Student: The target is the bacterial molybdate metabolism regulator, or possibly one domain of it: MAITMYIDQPEKKLDLETTHPHFKEHFKASFYLDKTDVYAPFGYEDGLEVLRRLEEYFSDKSDQGLNLSAFPKYMMETVKKSTYVPAKDDGEERLKQLLAEFGDAVRESDRITVSAALAQIKISGYVLPALRDAALESLHRKIELNRIEQTDTGHADSMFYDLLTFTKDYTSVLPDMWCRHCTE

The starting minibinder is: MTRLERLAQALADHLKEHGANVEALFAFARDYKLNPGELFKILKYIKANPGDFDPEVVGFVNKLLR

Backbone model:
């Protein structure tokens, strides 16, 4: 099955017309494509940059194949020159320790991971299972951190349920070429 | 039986009775007032213990947690 890539036009940032139909039919809440909502995946500077970098990646005519699960680490460590703190199933004491040790990097890692998964879906209509799973763990950590700090979860609950039920697997639609270029 | 184990069995029973689908899953989460984290833990438990649950339920959970 061939995948059509949806890439925003330079003049029309975050446009419904340049968003994959699988994204539009599943991620229906208005905040998803709201460029002014800082709690939305593409409404903050780093989230929009994630989208633009992935659009460049998928625009390459040579289509080198890639392991998108490493993209959040790349964004945090190489682009932002910060520490990537991957989300895991950590208890409350460990989460407090992570906040004390890494500060803003914890929440930034979660924001960027979620934005990367949603960006892949916006562009391709599918998501790499490893990236989707990382984004679900990141959303879970966002929810737990907001509970601990007694802050509003904002969009995190909605994004979690929408991503949990989005199961269109990117590896299922890039057969021979993807397998030849994947690095594991 | 722990609370997680009871909830996992309750979810599995619910999916068996109403069908292993997203609509039934969300109905269960709503009825039990589960937050996303609680639901996530229940799903992980079913995935980790496939021998304890109906194969159709396990198959649905594996589709969600790939």
């Amino acid at each position: 099955m061939a995948i059509t890539m949806y890439i925003d036009q330079p003049e029309k940032k975050l446009d419904l017309e340049t968003t994959h139909p699988h994204f539009k039919e599943h991620f229906k809440a208005s905040f998803y494509l709201d460029k002014t909502d800082v709690y939305a995946p593409f409404g903050y500077e780093d989230g929009l940059e994630v989208l633009r970098r992935l659009e460049e990646y998928f625009s390459d005519k040579s289509d080198q194949g890639l392991n998108l699960s490493a993209f959040p680490k790349y964004m945090m460590e190489t682009v932002k020159k910060s520490t990537y703190v991957p989300a895991k199933d950590d208890g409350e004491e460990r989460l407090k320790q992570l906040l004390a040790e890494f500060g803003d990097a914890v929440r930034e890692s979660d924001r960027i991971t979620v934005s990367a998964a949603l960006a892949q879906i916006k562009i391709s209509g599918y998501v790499l299972p490893a990236l989707r799973d990382a984004a679900l763990e990141s959303l879970h950590r966002k929810i737990e951190l907001n509970r601990i700090e007694q802050t509003d979860t904002g969009h995190a609950d909605s994004m979690f349920y929408d991503l949990l039920t989005f199961t269109k697997d990117y590896t299922s639609v890039l057969p021979d070429m993807w397998c030849r270029h994947c690095t594991e | 039986m722990t609370r997680l184990e009871r909830l996992a069995q309750a979810l599995a029973d619910h999916l068996k009775e109403h069908g292993a689908n997203v609509e039934a899953l969300f109905a269960f989460a709503r009825d039990y007032k589960l937050n996303p984290g609680e639901l996530f833990k229940i799903l992980k438990y079913i995935k980790a213990n496939p021998g304890d649950f109906d194969p159709e339920v396990v198959g649905f959970v594996n589709k969600l947690l790939r």

Tutor: Every structure and every effect on binding here is a model's prediction rather than a measurement.

Student: What does L11F/F26L do to the binder?

Tutor: Predicted affinity increases, so this candidate becomes the baseline. Position 11, in helix 1, has no lasting target contact with either side chain. In helix 2, F26 rests against the target's Y161 and T165, while the smaller L26 only grazes Y161. These contacts don't explain the gain.

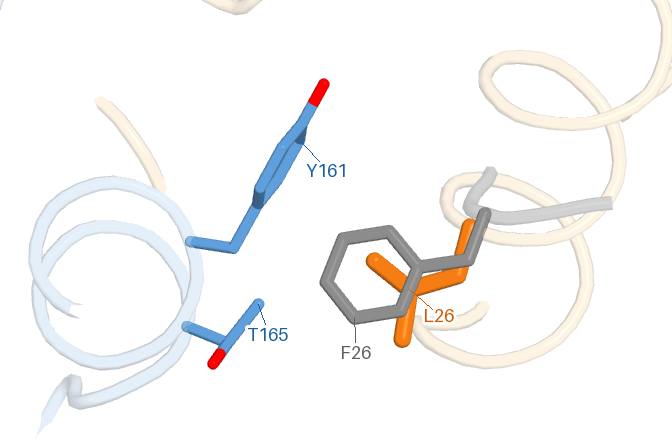
F26L near target Y161 and T165, with the old side chain gray, the new one orange and target residues blue. These views use one predicted model apiece and draw its polar contacts as dashes; the description keeps to bonds found in a majority of the models.

Student: How about A29K/F40L/L64M?

Tutor: That is expected to reduce affinity. K29 leans on the target's Y161, and M64, in helix 4, keeps a backbone hydrogen bond to R132 while adding contact with T167. But in helix 3, F40 spans target L136, E137, H140 and F160, and leucine reaches only F160. Binder P36 and L43 also lose contact with D157 and L164, respectively. Losing the broad ring may be the main cost.

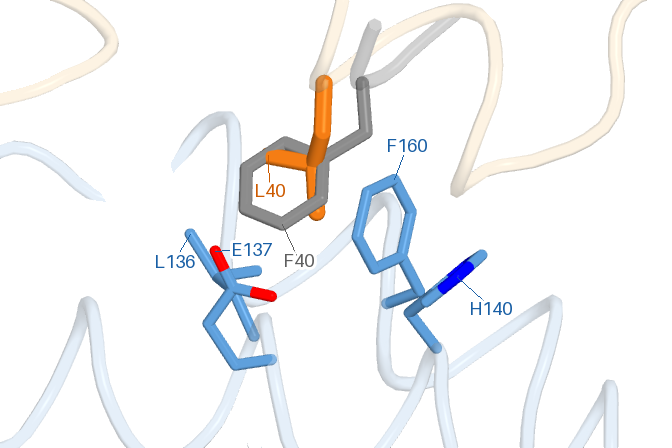
F40L with target L136, E137, H140 and F160.

Student: And F40L/K44R?

Tutor: The modelled interaction gets weaker. Arginine keeps the salt bridges that K44, also in helix 3, makes with the target's D89 and E137, whereas L40 again touches only F160. That points toward a need for an aromatic ring at 40, although neither mutation is tested alone.

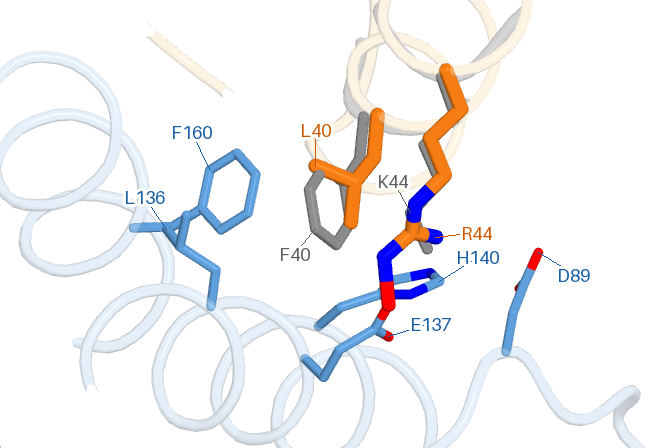
F40L/K44R with target D89, L136, E137, H140 and F160.

Student: What happens with L34E/L64D/R66A?

Tutor: The calculation disfavors it. The backbone hydrogen bonds from loop residue L34 to target Y161 and from L64 to target R132 both disappear. Trimming the terminal R66 to alanine removes its salt bridge with target D169 and its contact with P129. Any of these losses could matter.

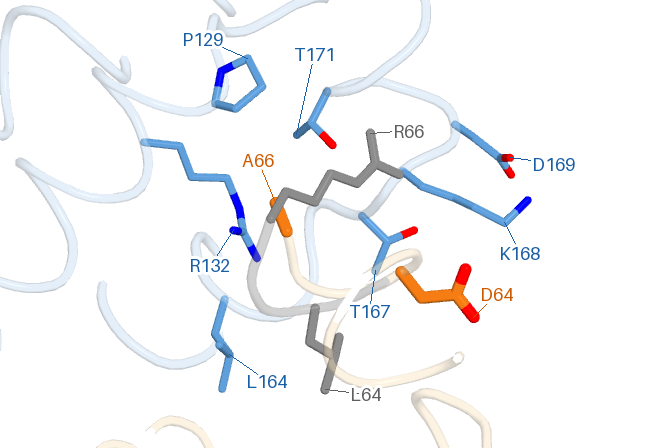
L64D/R66A near target P129, R132, T167 and D169.

Student: What about L34M/L43E/L64I?

Tutor: By the model, it is far less likely to bind. No reliable placement emerges, so the new contacts are unknown. In the baseline, L43 in helix 3 sits against the target's L164, while L34 and L64 make their backbone hydrogen bonds. Putting glutamate's charge against a leucine is a plausible problem.

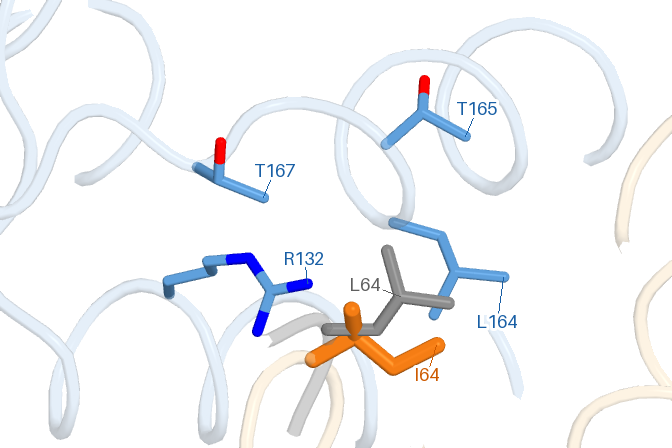
L64I near target R132, L164, T165 and T167.

Student: What does V22N do?

Tutor: It is expected to enhance affinity and is carried forward. V22, in helix 2, simply rests on the target's T165. Asparagine preserves that contact and adds a hydrogen bond to the T165 backbone, which valine's side chain cannot make. Binder L25 also settles against target L164. A compact polar group seems to suit this spot.

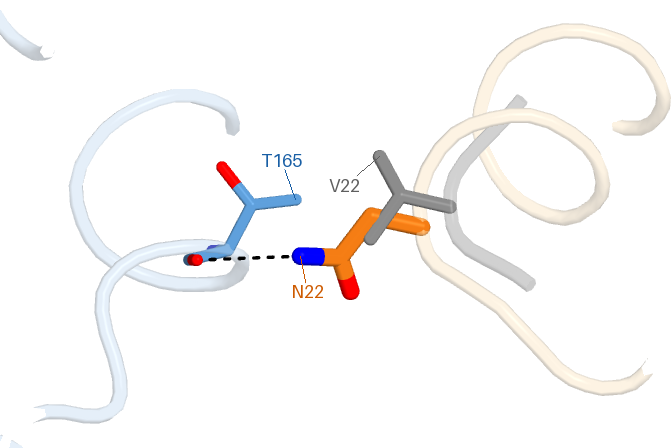
V22N beside target T165.

Student: How does L26R/D54G fare?

Tutor: Predicted affinity decreases. In this baseline L26 lies against target Y161 and T165, and arginine trades those contacts for a salt bridge with D162. Loop position 54 stays off the interface. The charge pair may not repay the lost nonpolar contact, or glycine may loosen the loop.

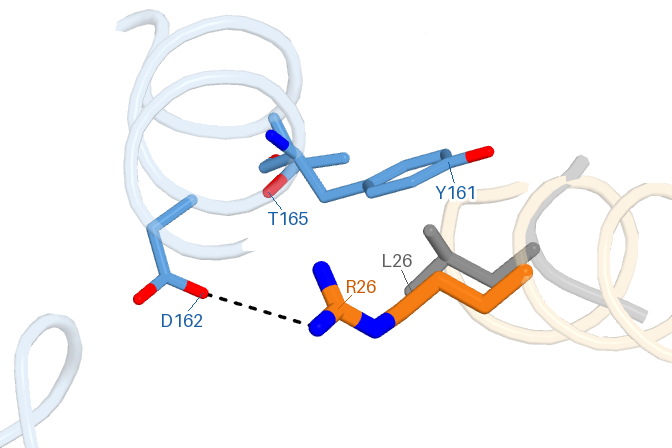
L26R with target Y161, D162 and T165.

Student: And K44G/K63N?

Tutor: The modelled interaction gets much weaker. Position 63, in helix 4, only brushes the target's T167 either way. Glycine at 44 gives up the salt bridges to D89 and E137 and tends to destabilize helices, making it the likelier cause.

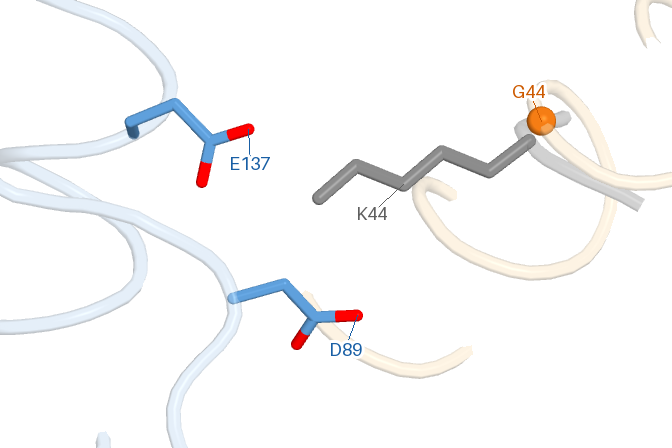
K44G with target D89 and E137.

Student: What about K44Y?

Tutor: It is strongly disfavored by the calculation. Tyrosine hardly reaches the target's E137, and the salt bridges are gone. As the only mutation, it suggests that this acidic patch needs a positive charge, which bulk cannot replace.

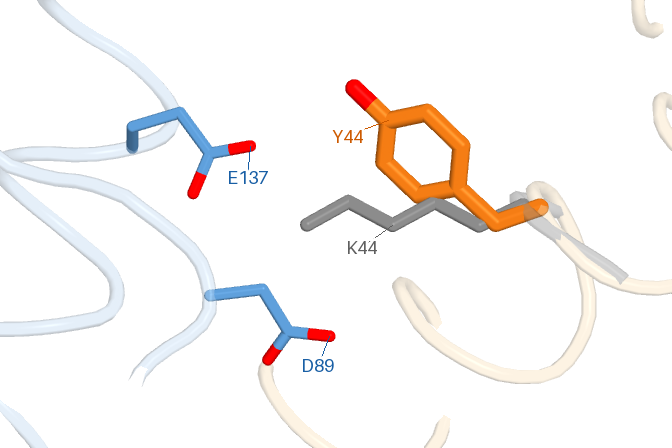
K44Y with target D89 and E137.

Student: What comes of N22S/L25F/K44P?

Tutor: This candidate is much less likely to bind, by the model, which cannot place it with any certainty. The mutations alter N22's hydrogen-bonding side chain at target T165, enlarge L25 beside L164, and remove K44's charge. Proline could also disrupt helix 3, but the individual effects can't be separated.

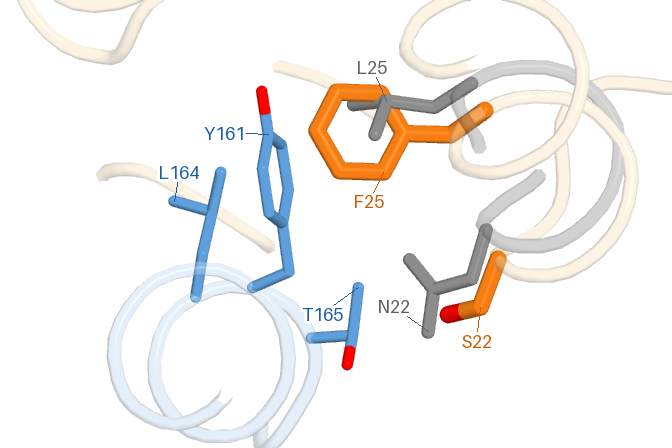
N22S/L25F near target Y161, L164 and T165.

Student: How about P36M/L39I/F40Y?

Tutor: The calculation favors it, making it the new baseline. All lie in helix 3. M36 keeps proline's contacts with target D157, F160 and Y161, loses I143, and gains a backbone hydrogen bond to D157; unlike proline, it has an NH to donate. Y40 stays against E137, H140 and F160 and adds a hydrogen bond to E137, while I39 withdraws from Y161.

Around target Y161, binder N22 and L25 gain contacts as A29 and L34 lose theirs, and K41 now meets H140. The new hydrogen bonds may help, but no single mutation can take the credit.

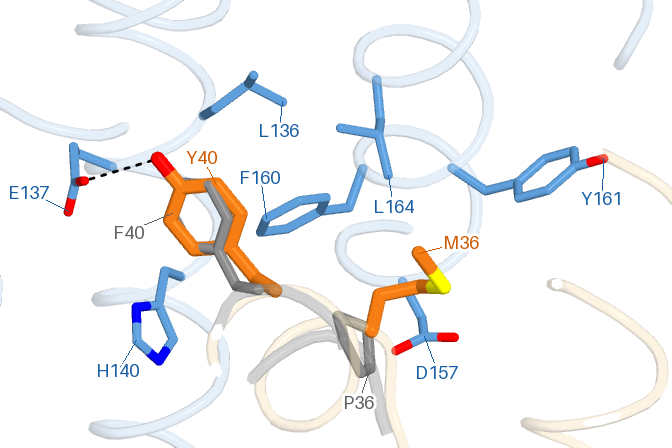
P36M/F40Y with target E137, H140, D157, F160 and Y161.

Student: What does M36W/L65F do?

Tutor: Predicted affinity drops sharply. Tryptophan extends to target L164 but loses the backbone hydrogen bond to D157, and binder L25 and K41 slip away from Y161 and H140. Position 65, in helix 4, stays peripheral. The large ring may push neighboring contacts apart.

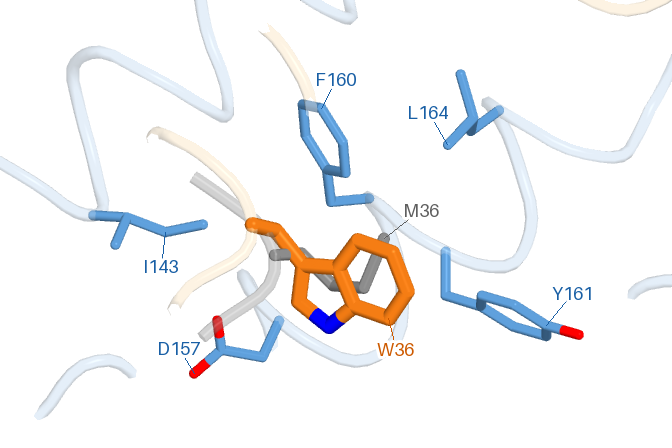
M36W with target D157, F160, Y161 and L164.

Student: And N35Y/G37T?

Tutor: Those are expected to reduce affinity greatly. Both original residues only skim the target. Y35, in the loop, now lies against its R147, and T37, in helix 3, contacts H140, I143 and F160 and hydrogen-bonds to R147. Binder R66 gains contact with D169, while K41 loses H140. The added contacts don't explain the decline, though crowding is possible.

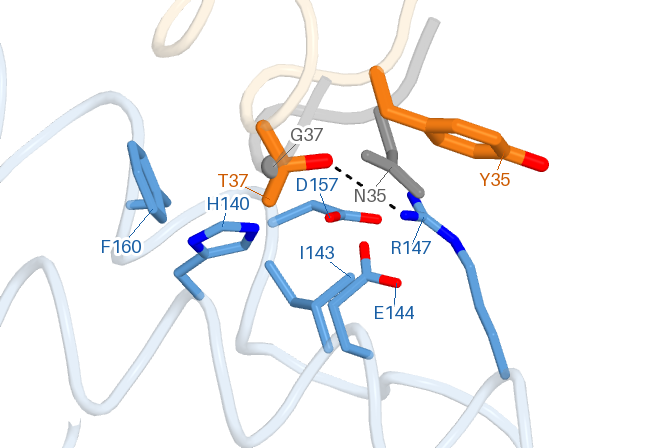
N35Y/G37T near target H140, I143, R147 and F160.

Student: What about G37Y/K44R/R66H?

Tutor: The modelled interaction weakens greatly. Y37 presses on the target's H140, and binder Y40 and K41 both lose hold of it, suggesting displacement. R44 retains the salt bridges to D89 and E137. H66 touches P129 but gives up arginine's salt bridge to D169 and hydrogen bond to the T167 backbone, another possible cost.

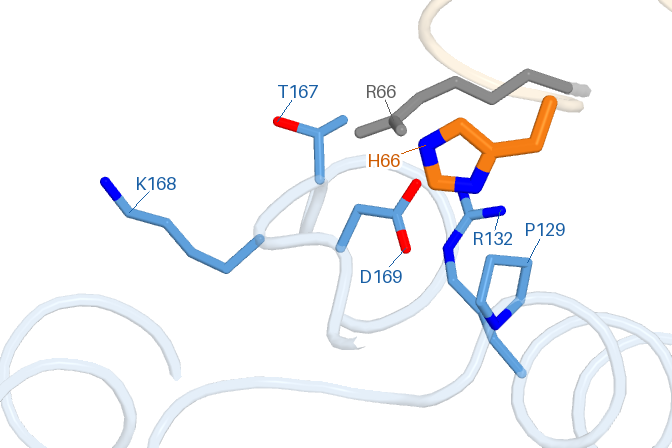
R66H near target P129, T167 and D169.

Student: How does N22Y fare?

Tutor: The calculation strongly disfavors it. Tyrosine still contacts the target's T165 and hydrogen-bonds to its backbone, while N22's backbone hydrogen bond to Y161 is lost. That exchange hardly explains so large a drop; the ring may be too big here.

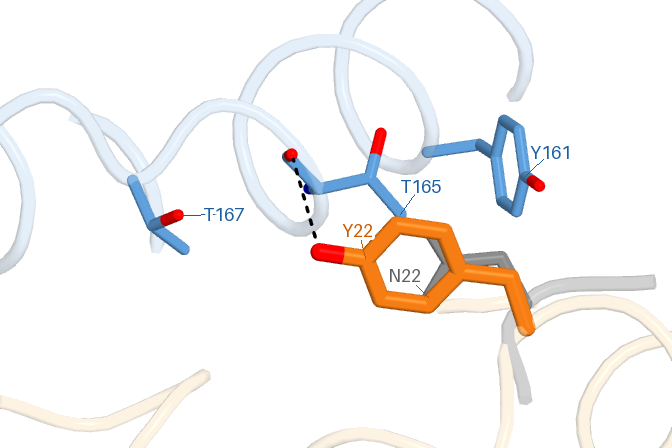
N22Y with target Y161, T165 and T167.

Student: What happens with A29K/G37S?

Tutor: Predicted affinity rises, and both mutations join the baseline. A29 has no stable contact, but lysine reaches from helix 2 to form a salt bridge with target D157. Serine, where glycine made only fleeting contact, hydrogen-bonds to H140's side chain and backbone and touches I143. Binder K41 gains a salt bridge with E144, though N22 loses its bond to Y161.

Serine may fit where threonine and tyrosine crowd. A29K also appears in the disfavored candidate with F40L and L64M, so its effect alone is unknown.

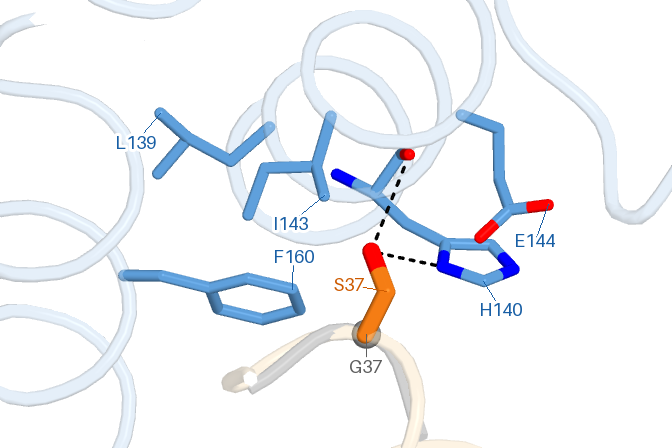
G37S with target H140, I143 and E144.

Student: And L26F?

Tutor: Predicted affinity is essentially unchanged, so the baseline keeps leucine. Either side chain rests on the target's Y161. Binder N22 regains its bond to Y161, while L64 loses contact with T165. This tolerance hints that L11F contributes to the first candidate's gain, though the background differs.

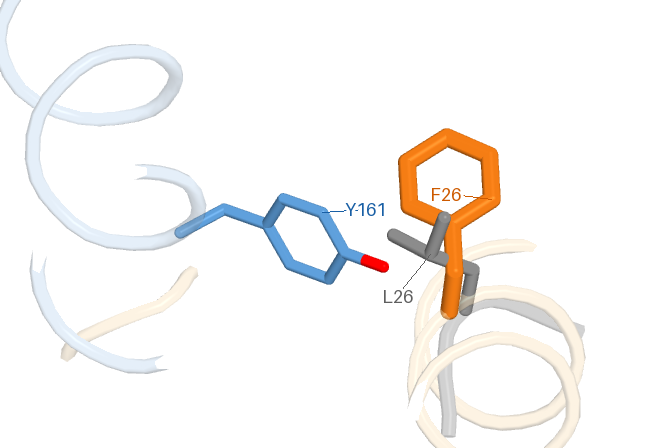
L26F beside target Y161.

Student: Which design comes out best overall?

Tutor: The one carrying L11F/V22N/F26L/A29K/P36M/G37S/L39I/F40Y. It has a confidently modelled interface and is predicted to bind far better than the start: MTRLERLAQAFADHLKEHGANNEALLAFKRDYKLNMSEIYKILKYIKANPGDFDPEVVGFVNKLLR

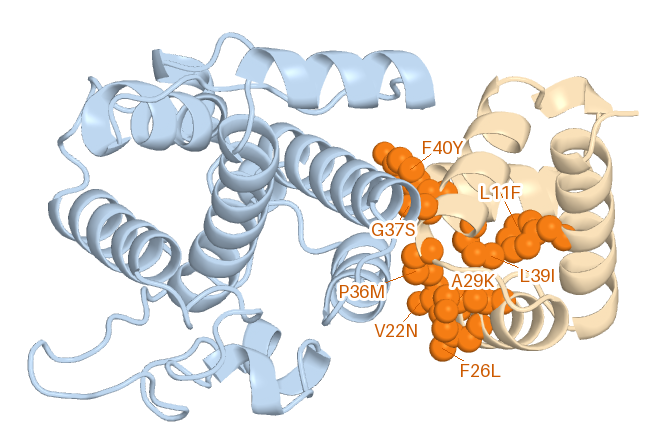
The final complex, with the target pale blue, the binder pale orange and side chains differing from the start as orange spheres.

Student: So what does this target want from a binder?

Tutor: The predictions favor nonpolar contact with the target's F160, Y161 and L164, supplied by binder L25, leucine or phenylalanine at 26, M36 and L43. They favor an aromatic at 40, where tyrosine spans L136, E137, H140 and F160 and also hydrogen-bonds to E137. Compact polar residues suit binder positions 22 and 37, beside target T165 and H140, while L64 holds a backbone hydrogen bond to R132.

Positive side chains meet the target's surrounding acids: K44 with D89 and E137, which has the clearest support, then K29 with D157, K41 with E144 and R66 with D169.

The calculations argue against removing the charge at 44 or placing tyrosine at 22. Less certainly, since these come with other mutations, they disfavor leucine at 40, tryptophan at 36, anything larger than serine at 37, arginine at 26, acids at 34, 43 or 64, and losing R66.